A minibinder for a Streptomyces pyridoxamine 5'-phosphate oxidase family protein

Our target was a Streptomyces protein of the pyridoxamine 5'-phosphate oxidase family. The site lay mostly across its beta strands, where hydrophobic side chains mingled with polar and charged ones.

Here is the target's sequence: MVQNNAFRALDRQECIGLLAKVPVGRVVYTRQALPAVLPVNFALDTDASVLLCTSATSDLVRAIDGSVVAFEGDEFDPVTRSGWSVVVTGRAAVVTDPAEHERLSRSGPGSWMPMRDEVFVRIASEVISGRELIGARAAL

And here is the 63-residue binder we started from: MSELRDWDEDFVFQLMGAIRVLELTDEKEISFTYKNPETGRKYRVTVRKDDEGEITIEVERIN

Backbone model:
């Protein structure tokens, strides 16, 4: 018996818990009036904001600093046809506090490969939306 | 109007689904239609994967 996949809306705590399980997500932002998507390493901070690391000269920083952007994390198993997707929407801002920058350099995203001109960007978790894709065939 | 982009979280979900299809298959291009429920604008969104694996997104308003 074949049926359409089912969606279950996820609450905020479910979304946060799922994002914590994956190390890579994608930033969705506006570039030259079109949507652009860039895969990034990330980590969640204790307030569920999204922290990413990039270069100070990166076009990404210039495009997103001060702007509302989306960040998406997901995990999909094509065998069971199940998985989840979480979107965090909020204002992106470069981390300028030197104490925060130092903390992130030691233990934040990308800390295993620090770069000389690294910059951290925080995306506020203003809106979190999540969907769980349930593999209905596998759940028979 | 920097806060009034033509897409929302549902657009992001659909876009990411399209990207995952390209990543999990040999397809180089996929299109979908998105309707913004607040404005009623409809868009044809085309997602392409080049030979290096880079994703490009084209958006065409269709109404």

That design could not be placed on the target with confidence. Each variant added binder mutations to the running best and was compared with it. Every rise, fall or lack of change in binding described here, like every structure, was estimated by computation rather than measured.

1. We began with G17M, which was predicted to boost binding greatly. In the binder's helix, a methionine now reached out to brush the target's D74, S85 and L133, and the complex took on a defined arrangement. Such light contacts hardly explained so large a gain, so replacing flexible glycine may also have steadied the helix. This variant became the running best.

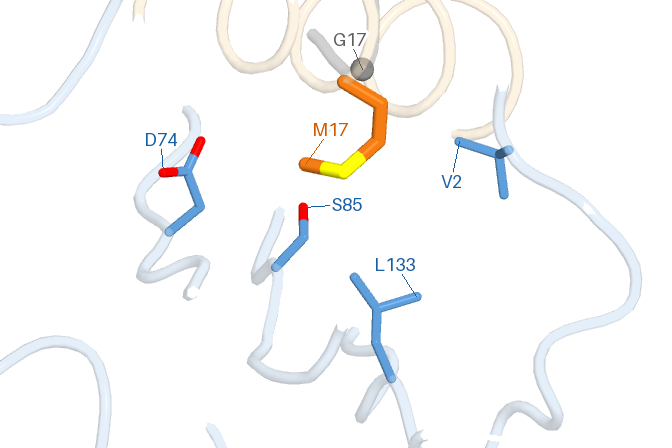
G17M is shown near target V2, D74, S85 and L133, with the old residue in gray, the new one in orange and the target's residues in blue. These views use one predicted model apiece and draw its polar contacts as dashes; the text counts only contacts that most of the models share.

2. Next came F13H, R20K and V21I, all in the helix, and together they were predicted to diminish binding. H13 gave up phenylalanine's packing against target F7 and L133 but formed hydrogen bonds to target S85 and S129. K20 kept the salt bridge to target D74, I21 found no lasting partner, and binder L15 lost touch with target V37. No single mutation could be blamed, and none was kept.

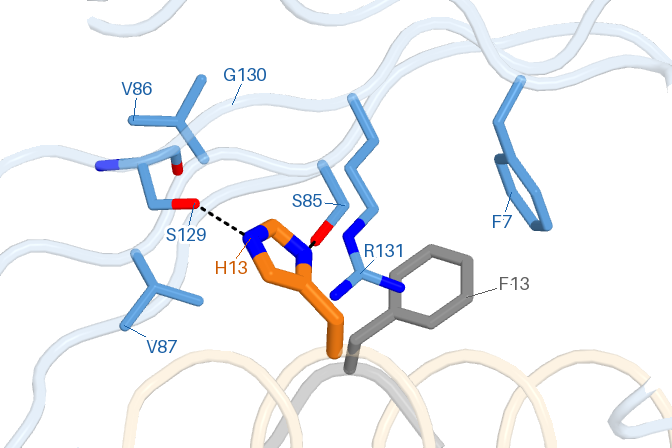
F13H is shown with target F7, S85, V87, S129 and R131.

3. I57W, on its own, was predicted to diminish binding sharply. The isoleucine, in the binder's third strand, had rested against target P35, whereas with tryptophan no reliable complex emerged. The bulky ring probably did not fit, either against the target or within the binder's fold, and I57 stayed.

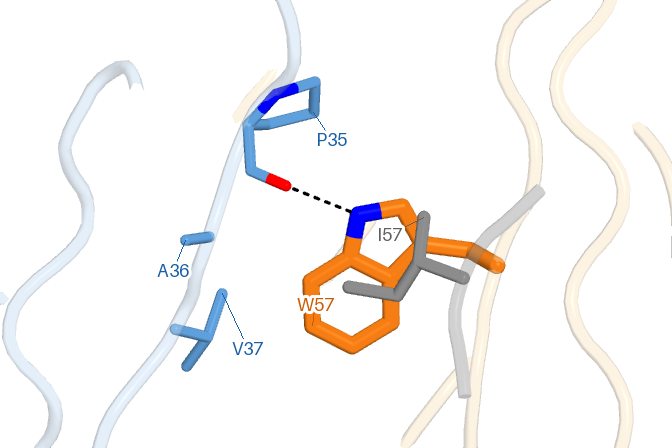
I57W is shown beside target P35, A36 and V37.

4. Combining F13H and V21I with S31E left predicted binding about the same. H13 again bonded to target S85 and S129, while I21 and the first strand's E31 made no steady contact. The binder shifted, gaining a hydrogen bond from its E9 to target T89 but losing packing on target A33 and V37. The contrast with variant 2 hinted that R20K had been costly there. The running best stood.

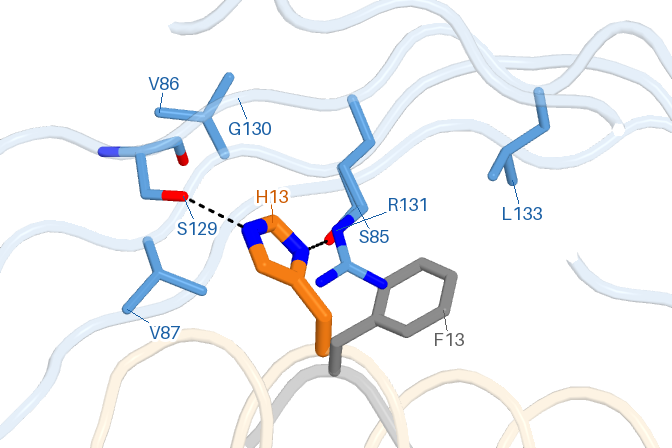
F13H appears among target S85, V86, V87, S129, G130, R131 and L133.

5. The trio L15F, I57V and V59L was predicted to diminish binding. In the third strand, V57 and L59 preserved the contacts around target L34 and P35. In the helix, F15 lay against target V28 and P35, where leucine had met V37, and binder F13 lost target L133. The visible changes thus pointed to the helix, though only by inference. All three mutations were dropped.

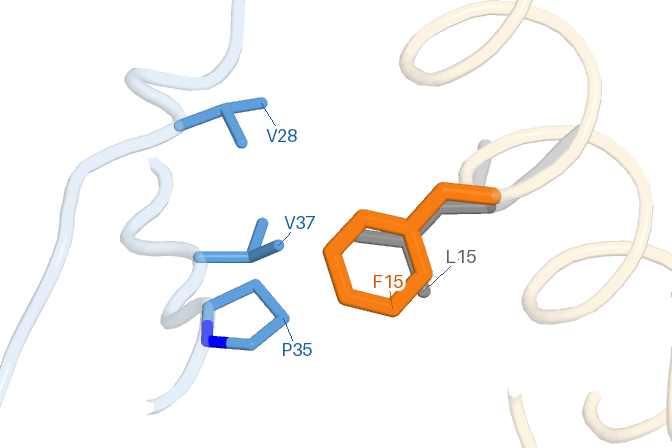
L15F is shown with target V28, P35 and V37.

6. With D6E, L15G and L24E, predicted binding diminished steeply, and the binder no longer had a dependable placement. D6, in a loop, had made no steady contact, but L15 had covered target V37, and L24 had leaned on target F76 and P78. Trading those leucines for glycine and a charged glutamate plausibly cost hydrophobic packing and helix stability. The set was discarded.

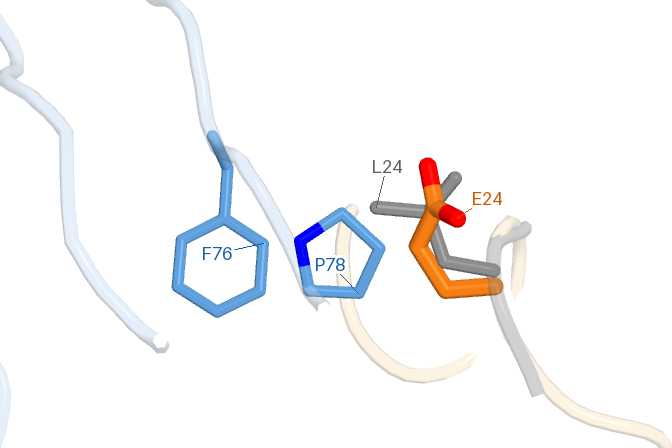
L24E is shown next to target F76 and P78.

7. M16N, V21I and L24K, all helix mutations, were together predicted to boost binding. N16 held on to target R26 and E72 but released V37, and K24 retained target P78 but not F76. That aromatic ring was now met by binder I21 and M17, while binder M17 also settled against target D74, and V12 against target A70. Closer packing along the helix may explain the gain. All three entered the running best.

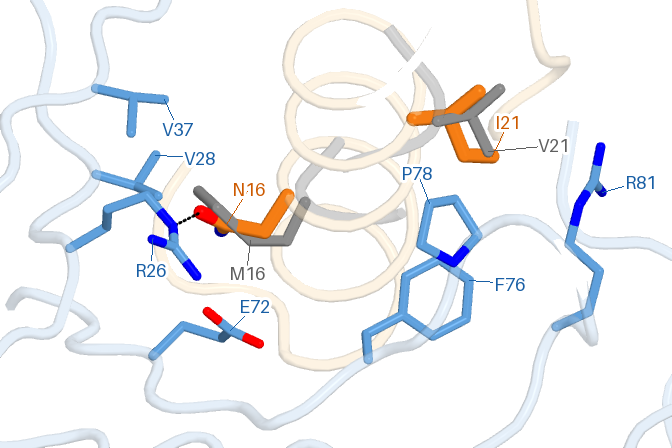
M16N and V21I are shown with target R26, V37, E72, F76 and P78.

8. F11N, L15W and I30L were predicted to diminish binding severely, leaving no trustworthy model of the complex. Binder F11 and L15 had covered target P35 and V37, respectively, while I30, in the first strand, had only grazed target M1. A polar asparagine and a large tryptophan likely suited that hydrophobic patch poorly. None was carried forward.

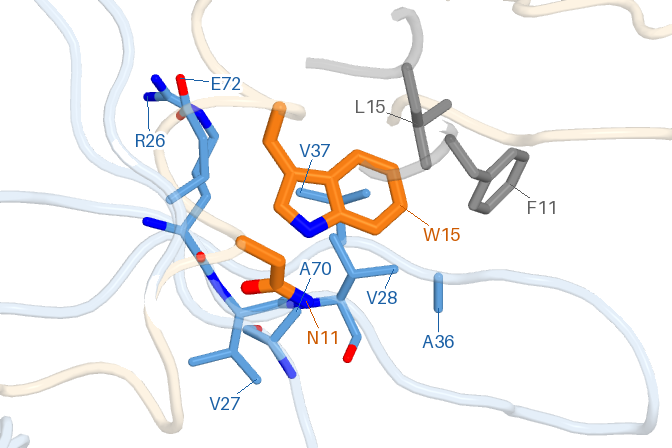
L15W and F11N are laid onto the earlier design's pose, near target R26, V28, V37, A70 and E72.

9. S31D made essentially no difference to predicted binding. This first-strand serine had only skimmed target M1, and aspartate had no lasting contact. As with glutamate in variant 4, an acid seemed to matter little at the margin of the interface. S31 remained.

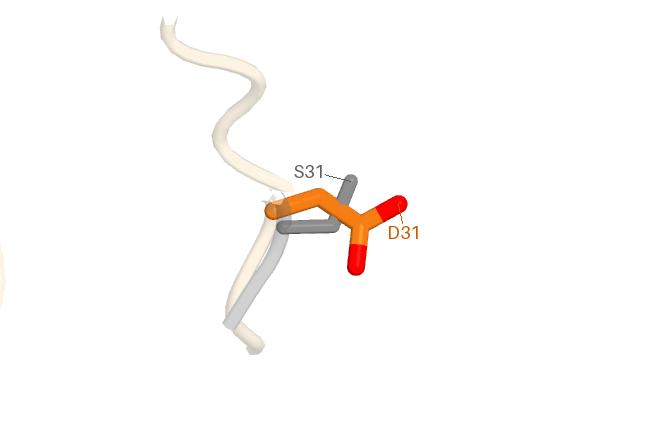
S31D is shown with no target residue near enough to draw.

10. Then came E3Y, F13H and N16T, which were predicted to boost binding. In the opening loop, Y3 reached target V68, where glutamate had found no partner. H13 bonded to target S85 and S129, including the latter's backbone, and T16 stayed against target R26 and E72. The binder also shifted, so that its W7 and E9 formed hydrogen bonds to target T30 and T89, respectively. Since F13H had appeared earlier without a gain, the credit belonged to the combination, which became the running best.

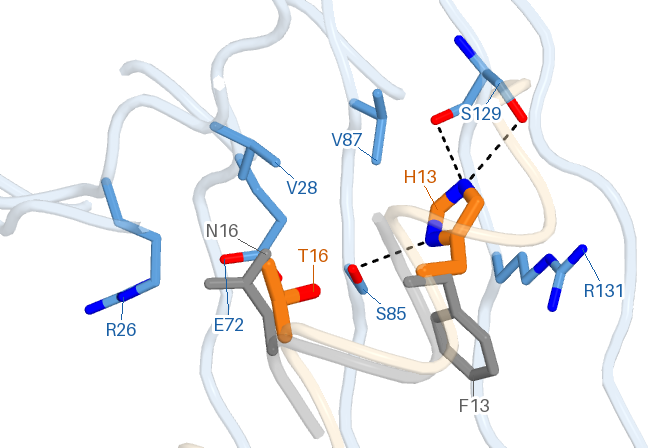
F13H and N16T appear with target R26, E72, S85, V87, S129 and R131.

11. For E9D, F11Y and L15V, the prediction was greatly diminished binding, and the binder could not be reliably positioned. E9 had stretched across target V87, V127 and S129 to bond with T89, while F11 and L15 had met target P35 and V37. Each swap was conservative, but aspartate and valine may have been too short, and tyrosine added a hydroxyl near a nonpolar surface. The running best was unchanged.

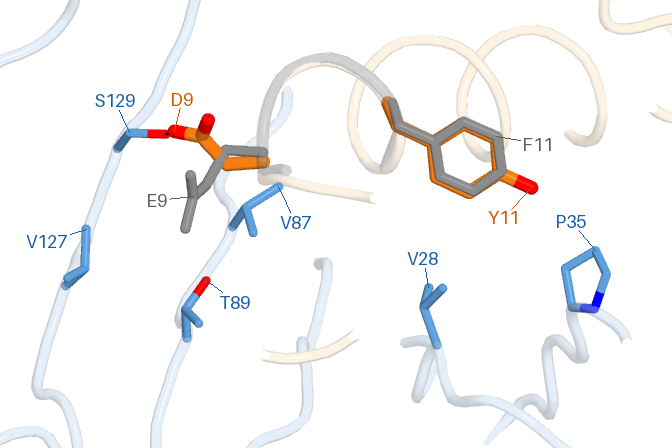
E9D and F11Y are shown with target P35, V87, T89, V127 and S129.

12. The single mutation H13V was predicted to diminish binding. Valine still touched target S85 and R131, but its side chain could not make histidine's hydrogen bonds, and binder E9 lost its bond to target T89 as well. This suggested that a small hydrophobic group could not replace the reach and polarity of the ring, so H13 stayed.

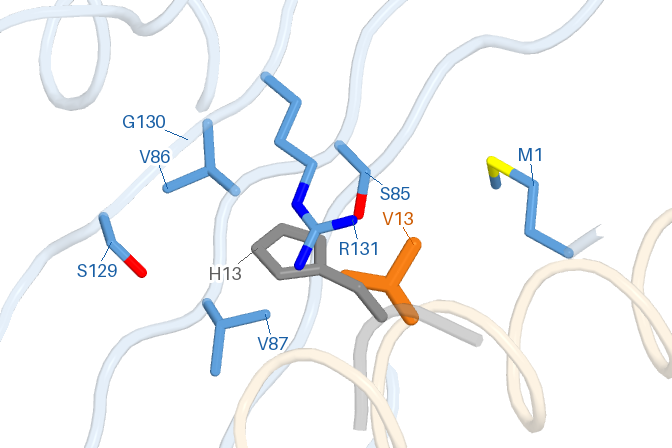
H13V is shown among target S85, V87, S129 and R131.

13. Predicted binding held roughly level with M1I, R5K and K24R. In the opening loop, I1 just grazed target V68, and K5, like the arginine before it, had no steady partner. R24 reproduced lysine's hydrogen bond to the backbone of target F76 and its contact with P78, so either long, basic side chain seemed acceptable. The variant was not adopted.

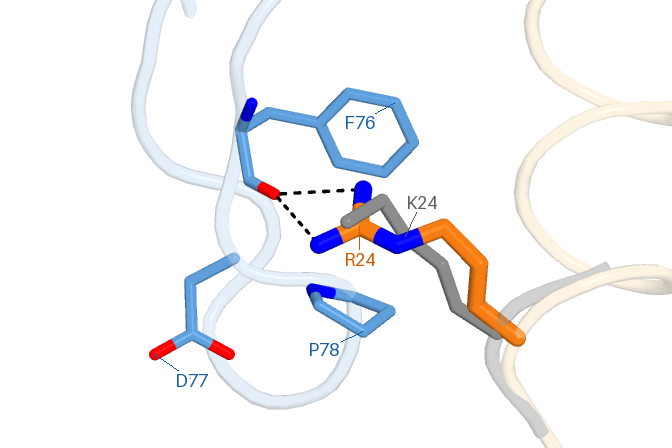
K24R is shown beside target F76, D77 and P78.

14. R5K, F11Y and H13S were predicted to diminish binding by a wide margin. K5 remained unengaged and Y11 still met target P35, but S13 kept only the bond to target S85. The binder shifted, losing its hydrogen bonds to target T30 and T89 despite a new salt bridge from its E23 to target R26. Losing histidine's packing was a likely cause, though F11Y could not be cleared. All were set aside.

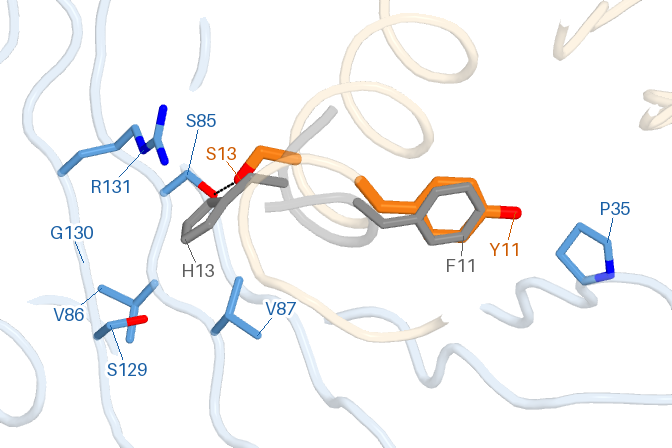
H13S and F11Y appear with target P35, S85, V87, S129 and R131.

15. Reversing a charge with E9K was predicted to diminish binding. Lysine, early in the helix, touched only target S129, giving up the bond to T89 and the packing on V87 and V127. Glutamate can accept a hydrogen bond from a threonine hydroxyl and lysine cannot, which may account for the difference. E9 was retained.

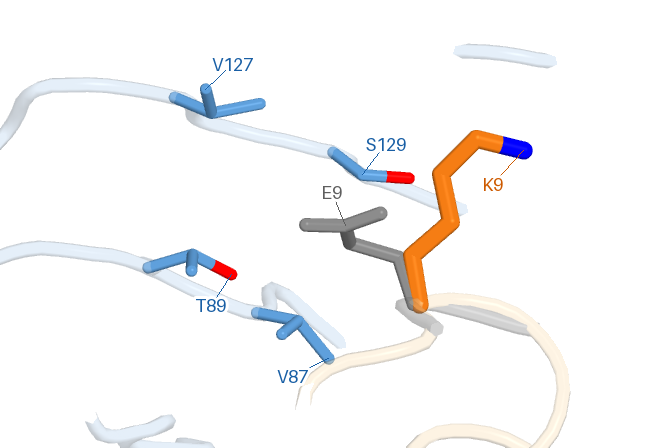
E9K is shown with target V87, T89, V127 and S129.

16. E9R, L15Y and K24S together were predicted to diminish binding heavily. R9 kept glutamate's packing but not its bond to target T89, and the short S24 touched target P78 but lost F76. Y15 still covered target V37 and added a bond to the backbone of P35. Yet the binder shifted, and its W7 lost the bond to target T30. The new contacts apparently could not repay those losses, and the variant was rejected.

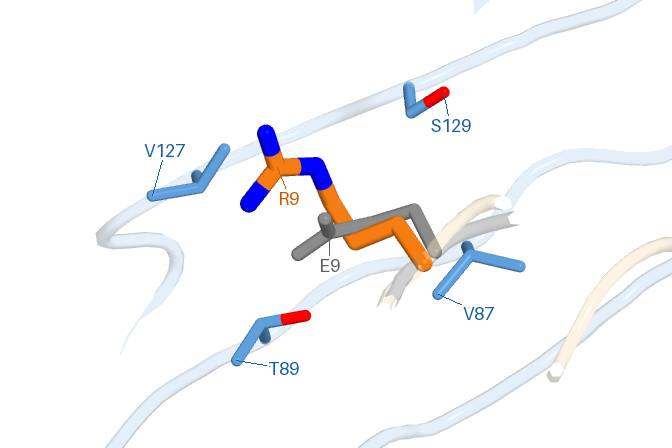
E9R is shown near target V87, T89, V127 and S129.

The overall best was therefore variant 10, predicted to bind far better than the starting design. Relative to that start, it carried E3Y, F13H, M16T, G17M, V21I and L24K.

Here is its sequence: MSYLRDWDEDFVHQLTMAIRILEKTDEKEISFTYKNPETGRKYRVTVRKDDEGEITIEVERIN

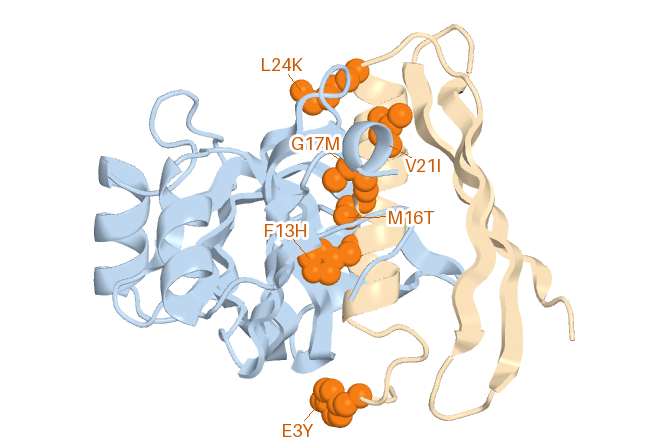
The whole final complex is shown with the target in pale blue, the binder in pale orange and the side chains that differ from the start as orange spheres.

So what did this target want from a binder? The predictions favored a helix laid across its strands, with methionine rather than glycine at binder position 17, near target F76 and L133. They favored polar side chains with enough reach: glutamate at 9 for target T89, histidine at 13 for target S85 and S129, and lysine or arginine at 24 for the backbone of target F76. Binder D10 and R20 supplied salt bridges to target R131 and D74.

They also favored well-fitted hydrophobic groups, with binder F11 and I57 on target P35, L15 on target V37 and I21 on target F76, although positions 11, 15, 21 and 24 were only ever mutated alongside others. The changes to avoid were tryptophan at 57, a positive charge at 9, small side chains at 13 and, less certainly, the replacements tried for F11 and L15.